# Nanobody mutations against a BrnT family toxin

The target was a BrnT family toxin from Mycobacteriaceae.

Target sequence: MAMIWDTDRDEHLARHGVTIAQAEEALADPDRVVFIPDYKSKSGRSIRTIGFSSSFGDVLAVFTVQFEGDVYGLTAFRADKRDRGHYIEGGY

Starting nanobody, numbered sequentially along the chain: QLQLVESGGGLVQAGGSMRLSCAASRNIGYSAVGWHRQAPGKQRELVAKILFGDTYYADSVKGRFTISRDNTKNTVYLQMNSLKVEDTAVYYCAARDLITGQDYWGQGTQVTVSS

All structures and effects on binding here were computed, not measured, so they may be mistaken.

## CDR2 at the target helix and Phe52

The K49N mutant was predicted to bind far more weakly than the starting nanobody, which was the initial parent sequence. Lys49 in CDR2 had lain against target Ile88 and hydrogen-bonded to its backbone. With Asn there, the model found no reliable placement for the nanobody. Asn can also donate hydrogen bonds, but it is uncharged and was probably too short to reach that backbone.

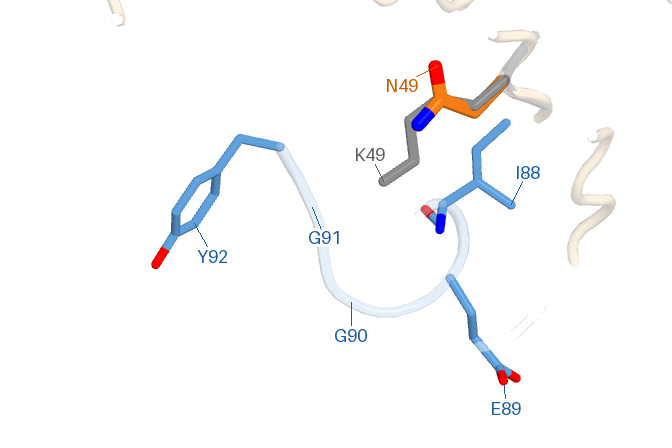
K49N overlaid on the parent pose near target Ile88, Glu89 and Tyr92, with the old side chain gray, the new one orange and target residues blue. Here and below, any dashes link polar atoms that lie close in one sampled model; the text goes by what most predictions agree on, which may be fewer bonds.

F52R also scored far below the parent sequence. Both chains had a Phe at position 52, and the nanobody's ring had rested against the target's. The mutant had no dependable binding geometry, so its contacts could not be read. Replacing a flat, nonpolar ring with a flexible, charged side chain plausibly cost hydrophobic packing.

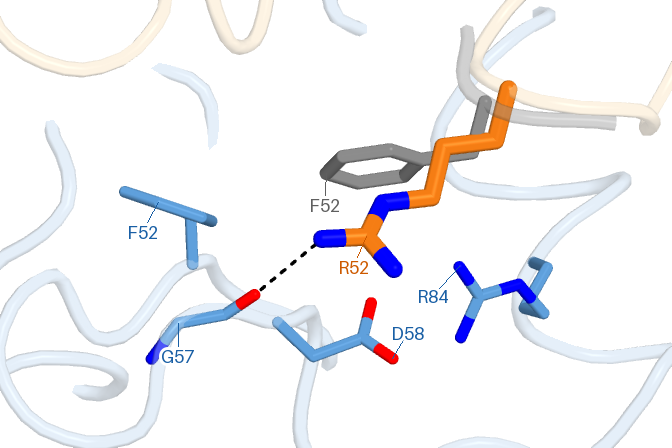
F52R beside target Phe52, Gly57, Asp58 and Arg84.

By the model, D54E made the nanobody much less likely to bind. Asp54 in CDR2 had sat against Arg84 of the target helix and formed a salt bridge with it, whereas the Glu mutant could not be docked with confidence. Since Glu keeps the charge and adds only a methylene, the position of the carboxylate seemed to matter.

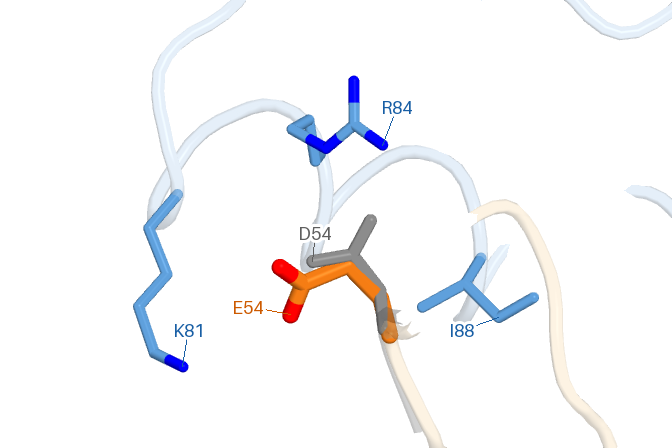
D54E with target Lys81, Arg84 and Ile88.

## CDR3 near target Asp31 and Tyr92

With R96S, predicted binding was far weaker. Arg96 in CDR3 had made a salt bridge to target Asp31 while leaning on target Tyr92, and without it the modelled complex was uncertain. Ser has neither the charge to pair with a carboxylate nor the length to lie along a ring, so it probably gave up both roles.

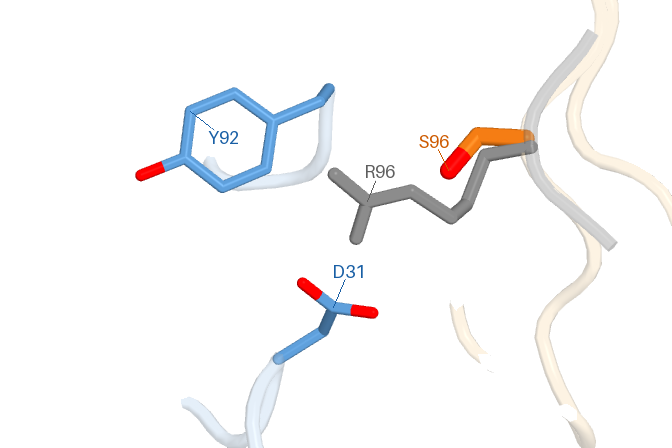
R96S superimposed on the parent pose, with target Asp31 and Tyr92.

D103N scored above the parent sequence and was carried forward. Asp103 in CDR3 had made no consistent contact with the target, while Asn103 grazed target Tyr92. Nanobody Arg96 also gained packing against its salt-bridge partner, target Asp31. One possible reading is that removing a nearby negative charge, with little change in shape, left Arg96 freer to engage the target.

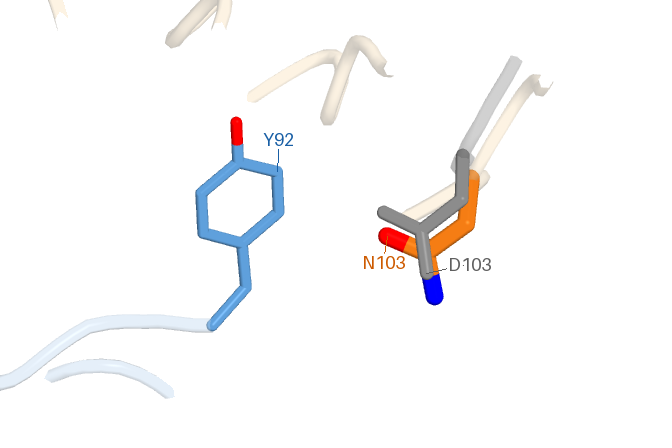
D103N next to target Tyr92.

## CDR2 and CDR3 around target Ile88 and Phe52

Added to the D103N parent sequence, T55V was predicted to bind much more weakly. Thr55 in CDR2 had only brushed target Ile88, yet the mutant gave no trustworthy pose. Val is close to Thr in shape, with a methyl in place of the hydroxyl. So marginal a contact did not explain so large a drop.

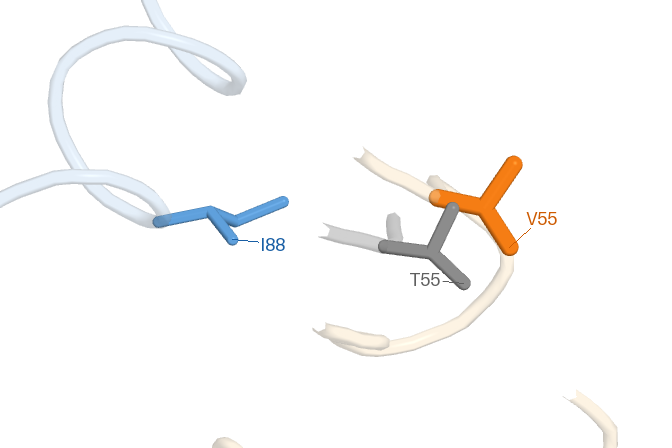
T55V near target Ile88.

F52R, tried again with Asn103 present, scored far below the parent sequence. Nanobody Phe52 had still been packed against target Phe52, and Arg again left the binding mode unresolved. Whatever D103N contributed in CDR3 was apparently not enough to offset the loss of the ring in CDR2.

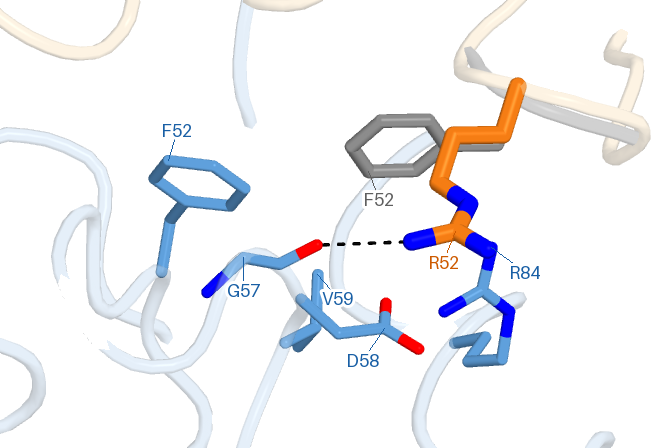
F52R among target Phe52, Gly57, Asp58, Val59 and Arg84.

The model rated the L98V mutant much less likely to bind. Leu98 in CDR3 had been another packing partner of target Phe52, and no convincing complex emerged with Val. Although Val is also hydrophobic, it is shorter and branches closer to the backbone, so it may have fallen short of the ring.

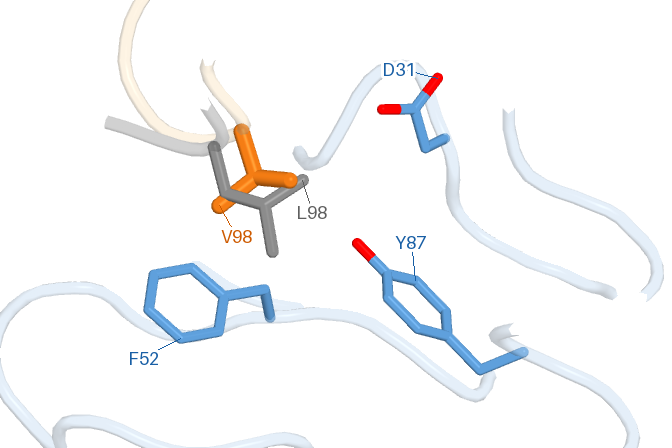
L98V with target Asp31, Phe52 and Tyr87.

L98S, at the same position, scored far below the parent sequence as well. In place of the Leu that had met target Phe52 it offered a small polar group, and the nanobody could not be placed reliably. Taken with the Val result, this suggested that position 98 needed a nonpolar side chain with enough reach.

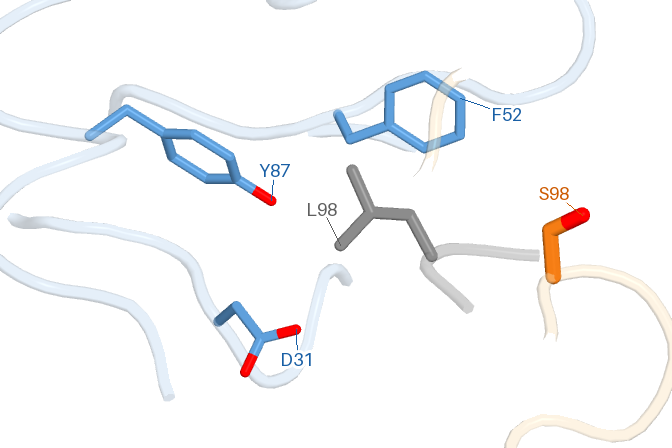
L98S laid over the parent pose beside target Asp31, Phe52 and Tyr87.

## Side chains surrounding target Tyr92

The N103H mutant was predicted to bind far more weakly, so Asn103 stayed. That CDR3 residue had made only light contact with target Tyr92, and the His version yielded no firm pose to compare. Simply lacking a negative charge was evidently not enough here. The bulkier imidazole may have fitted poorly where a small amide was accommodated.

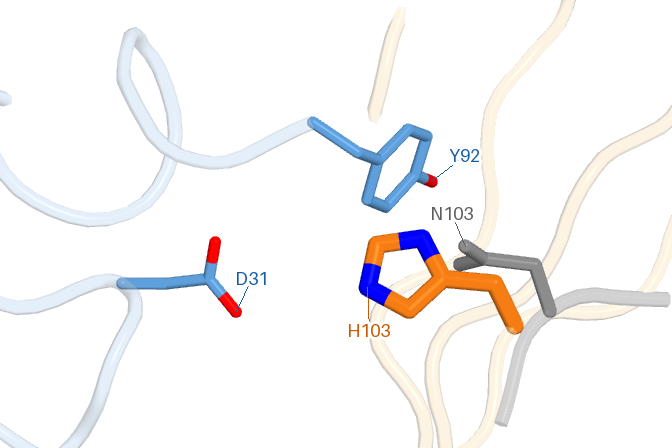
N103H near target Asp31 and Tyr92.

A32I scored far above the parent sequence and was kept alongside D103N. Both Ala and Ile at this CDR1 position made only glancing contact with target Tyr92, so the contacts did not account for the size of the gain. A larger side chain might have filled space at the interface or steadied the neighbouring nanobody loops.

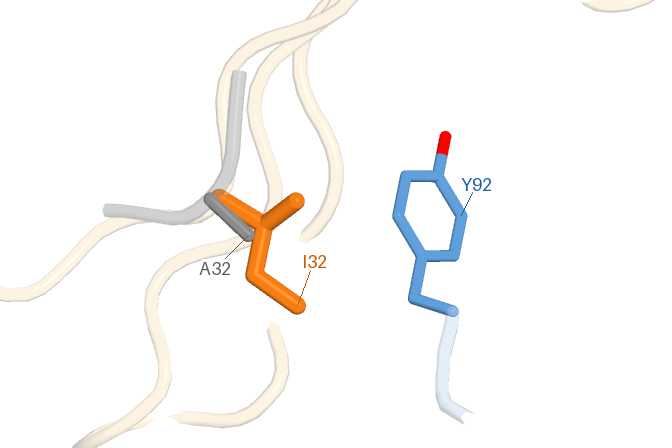
A32I beside target Tyr92.

On the A32I+D103N parent sequence, K49W made binding much less likely, by the model. Nanobody Lys49 had by now been hydrogen-bonding to the backbones of target Ile88 and Tyr92 and packing against both. The Trp mutant had no well-defined pose. With a shorter amide and a bulky aromatic each faring badly, the site seemed to suit a slender chain that could bring a charged amine to backbone carbonyls near the helix end.

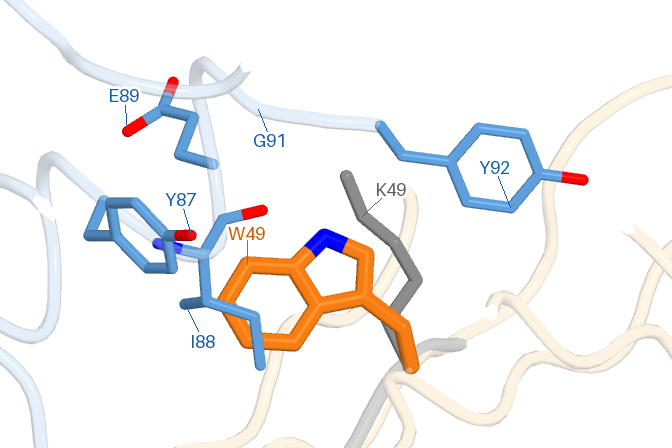
K49W placed on the parent pose, with target Tyr87, Ile88, Glu89 and Tyr92.

## Aromatics facing target Phe52 and Gly57

Y30P was predicted to bind more weakly than the parent sequence. Tyr30 in CDR1 had covered target Phe52 and Gly57, and Pro kept only the Phe52 contact. In CDR3, nanobody Ile99 also lost its packing against target Ser54. A broad ring can lie close over a glycine, which has no side chain in the way, and the compact Pro probably could not span that surface.

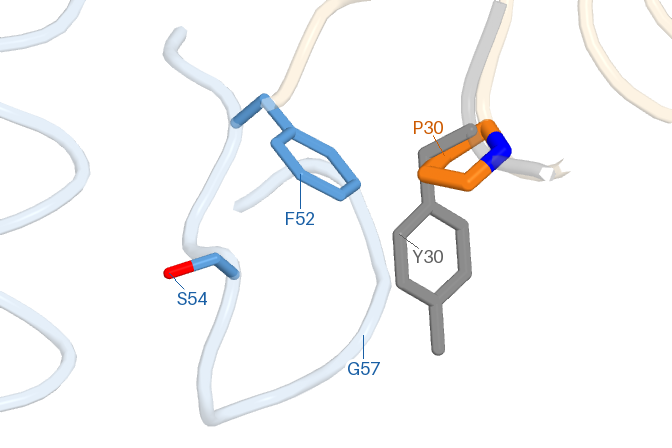
Y30P with target Phe52, Ser54 and Gly57.

The F52L mutant scored far below the parent sequence. In this background, nanobody Phe52 had made only faint contacts with target Phe52, Gly57, Asp58 and Arg84. Leu retained the others but no longer reached target Phe52. That was a small visible change for a large penalty, though it suggested that hydrophobicity alone could not replace the reach and shape of the ring.

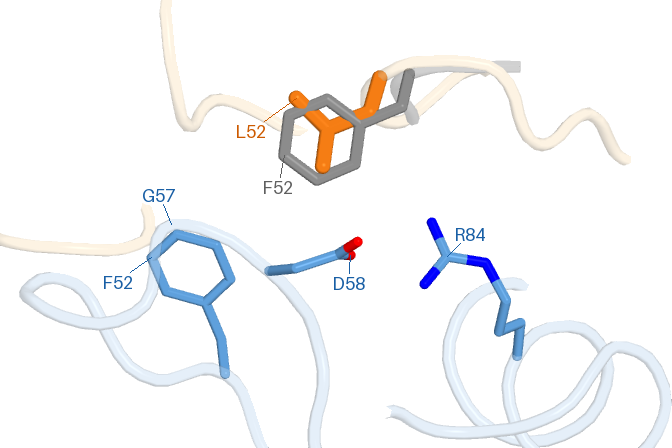
F52L facing target Phe52, Gly57, Asp58 and Arg84.

## CDR2 along target Arg84 and Ile88

When T55V was repeated on the A32I+D103N parent sequence, it scored about level and was not kept. Thr and Val each skimmed target Ile88. The earlier heavy penalty therefore did not reflect a fixed need for the hydroxyl. The interface with Ile32 may have been more tolerant of small changes, but Val offered no advantage in either setting.

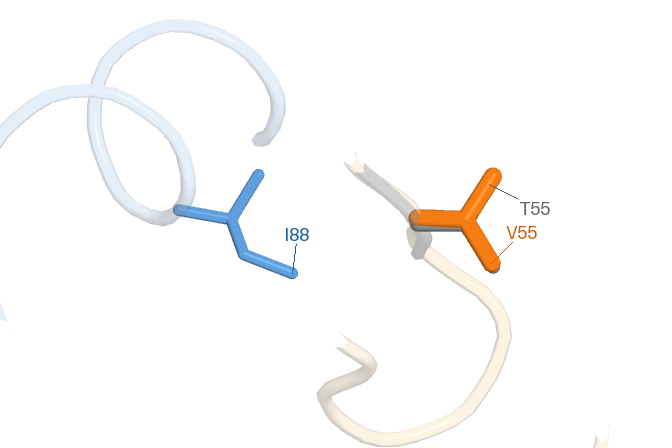
T55V alongside target Ile88.

D54Q left the nanobody far less likely to bind, according to the model. Gln54 packed against target Arg84, Gly85 and Ile88, but the salt bridge from Asp54 to Arg84 was gone, and nanobody Tyr56 lost its contact with target Ile88. Touching more of the helix did not compensate. Together with D54E, this pointed to a need for both a negative charge and a short side chain.

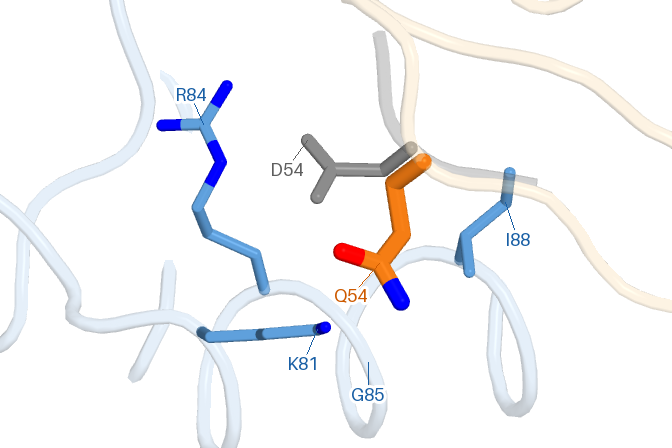
D54Q with target Lys81, Arg84, Gly85 and Ile88.

## CDR1 and CDR2, from the rim to target Asp31 and Asp58

The G29R mutant was predicted to bind more tightly and became the parent sequence. Neither Gly nor Arg at this CDR1 position held a steady contact with the target, so no direct interaction explained the gain. Replacing Gly could have restricted the loop's flexibility, or the added positive charge could have suited a target that is acidic overall.

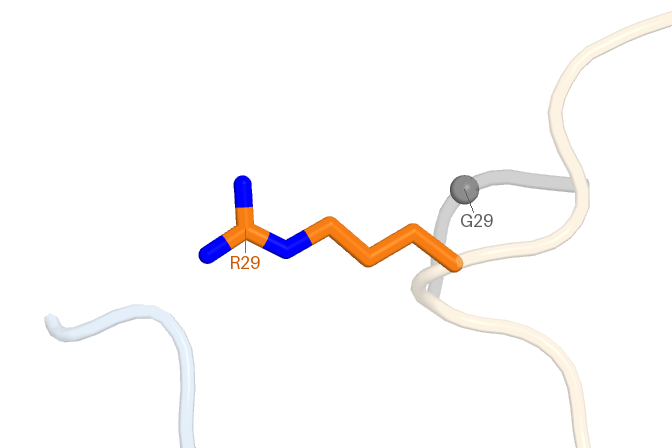
G29R, with no target residue close enough to be drawn.

I32R scored about the same as the new parent sequence, and Ile32 was retained. Ile had packed against target Tyr92, whereas Arg hydrogen-bonded to the backbone of that residue and formed a salt bridge with target Asp31. The polar contacts appeared to be an even trade for the packing, perhaps because partly burying a charge means stripping water from it.

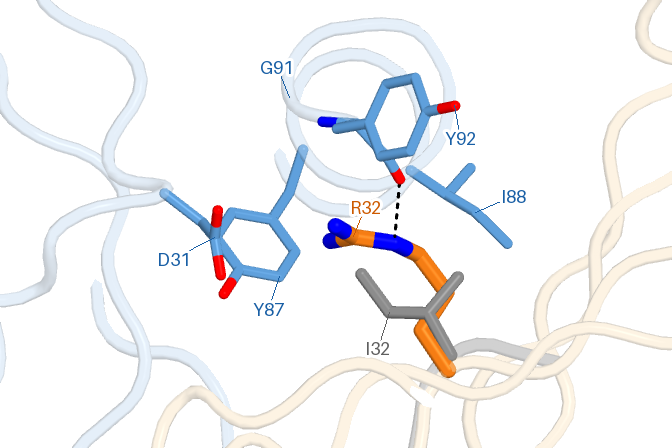
I32R among target Asp31, Tyr87, Ile88 and Tyr92.

In the G29R+A32I+D103N background, F52R was predicted to bind more weakly than the parent sequence. Nanobody Phe52 had packed against target Phe52 and Asp58. This time Arg had an interpretable pose, with a salt bridge to target Asp58 and a hydrogen bond to the backbone of target Gly57. The penalty was milder than before, but these polar contacts apparently still did not repay the lost aromatic packing.

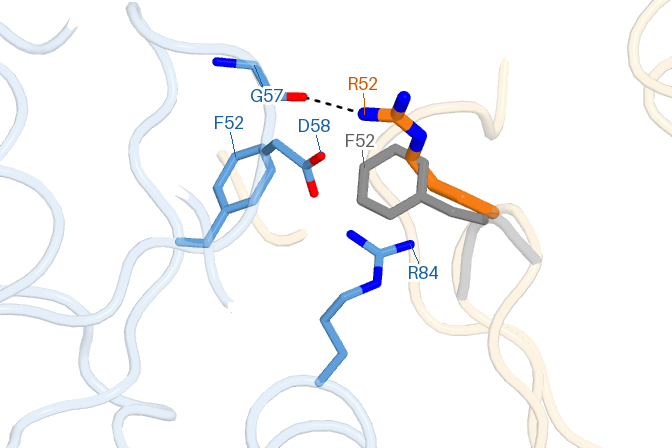
F52R near target Phe52, Gly57, Asp58 and Arg84.

## The interface as a whole

The best design was G29R+A32I+D103N. It scored far above the starting nanobody, and its interface was modelled with confidence.

Its sequence: QLQLVESGGGLVQAGGSMRLSCAASRNIRYSIVGWHRQAPGKQRELVAKILFGDTYYADSVKGRFTISRDNTKNTVYLQMNSLKVEDTAVYYCAARDLITGQNYWGQGTQVTVSS

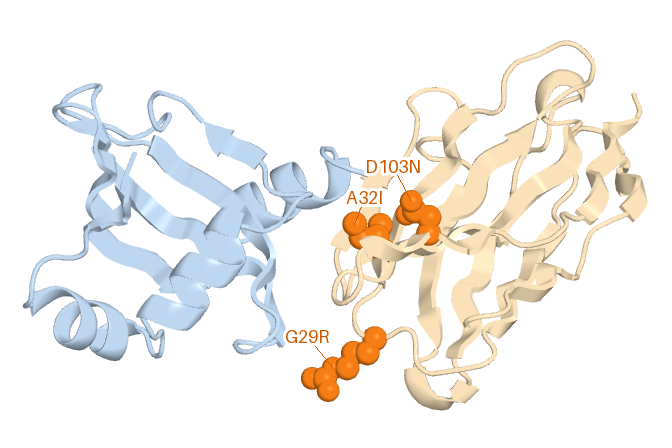
The whole final complex, with the target pale blue, the nanobody pale orange and the G29R+A32I+D103N side chains as orange spheres.

The predictions favored a binder that surrounded target Phe52 with sizeable aromatic and aliphatic side chains: Tyr30, Phe52, Leu98 and Ile99. Along the target helix, they favored a short acid at nanobody position 54 to pair with target Arg84, and Lys at position 49 to hydrogen-bond to the backbones of target Ile88, Glu89 and Tyr92. Nanobody Leu51 lay against target Tyr87 and Ile88, and nanobody Tyr56 against target Ile88 and Glu89, although neither was tested by mutation.

Around target Asp31 and Tyr92, the model preferred Arg at nanobody position 96, Asn over Asp or His at 103, and something larger than Ala at 32, where Ile and Arg did about equally well. Arg29 helped without any steady target contact.

The changes to avoid, by these predictions, were replacing the nanobody's rings at 30 and 52, shortening Leu98 or Arg96, exchanging Lys49 for a short or bulky neutral residue, and altering either the length or the charge of Asp54. Even conservative mutations such as D54E, L98V and F52L carried large predicted penalties.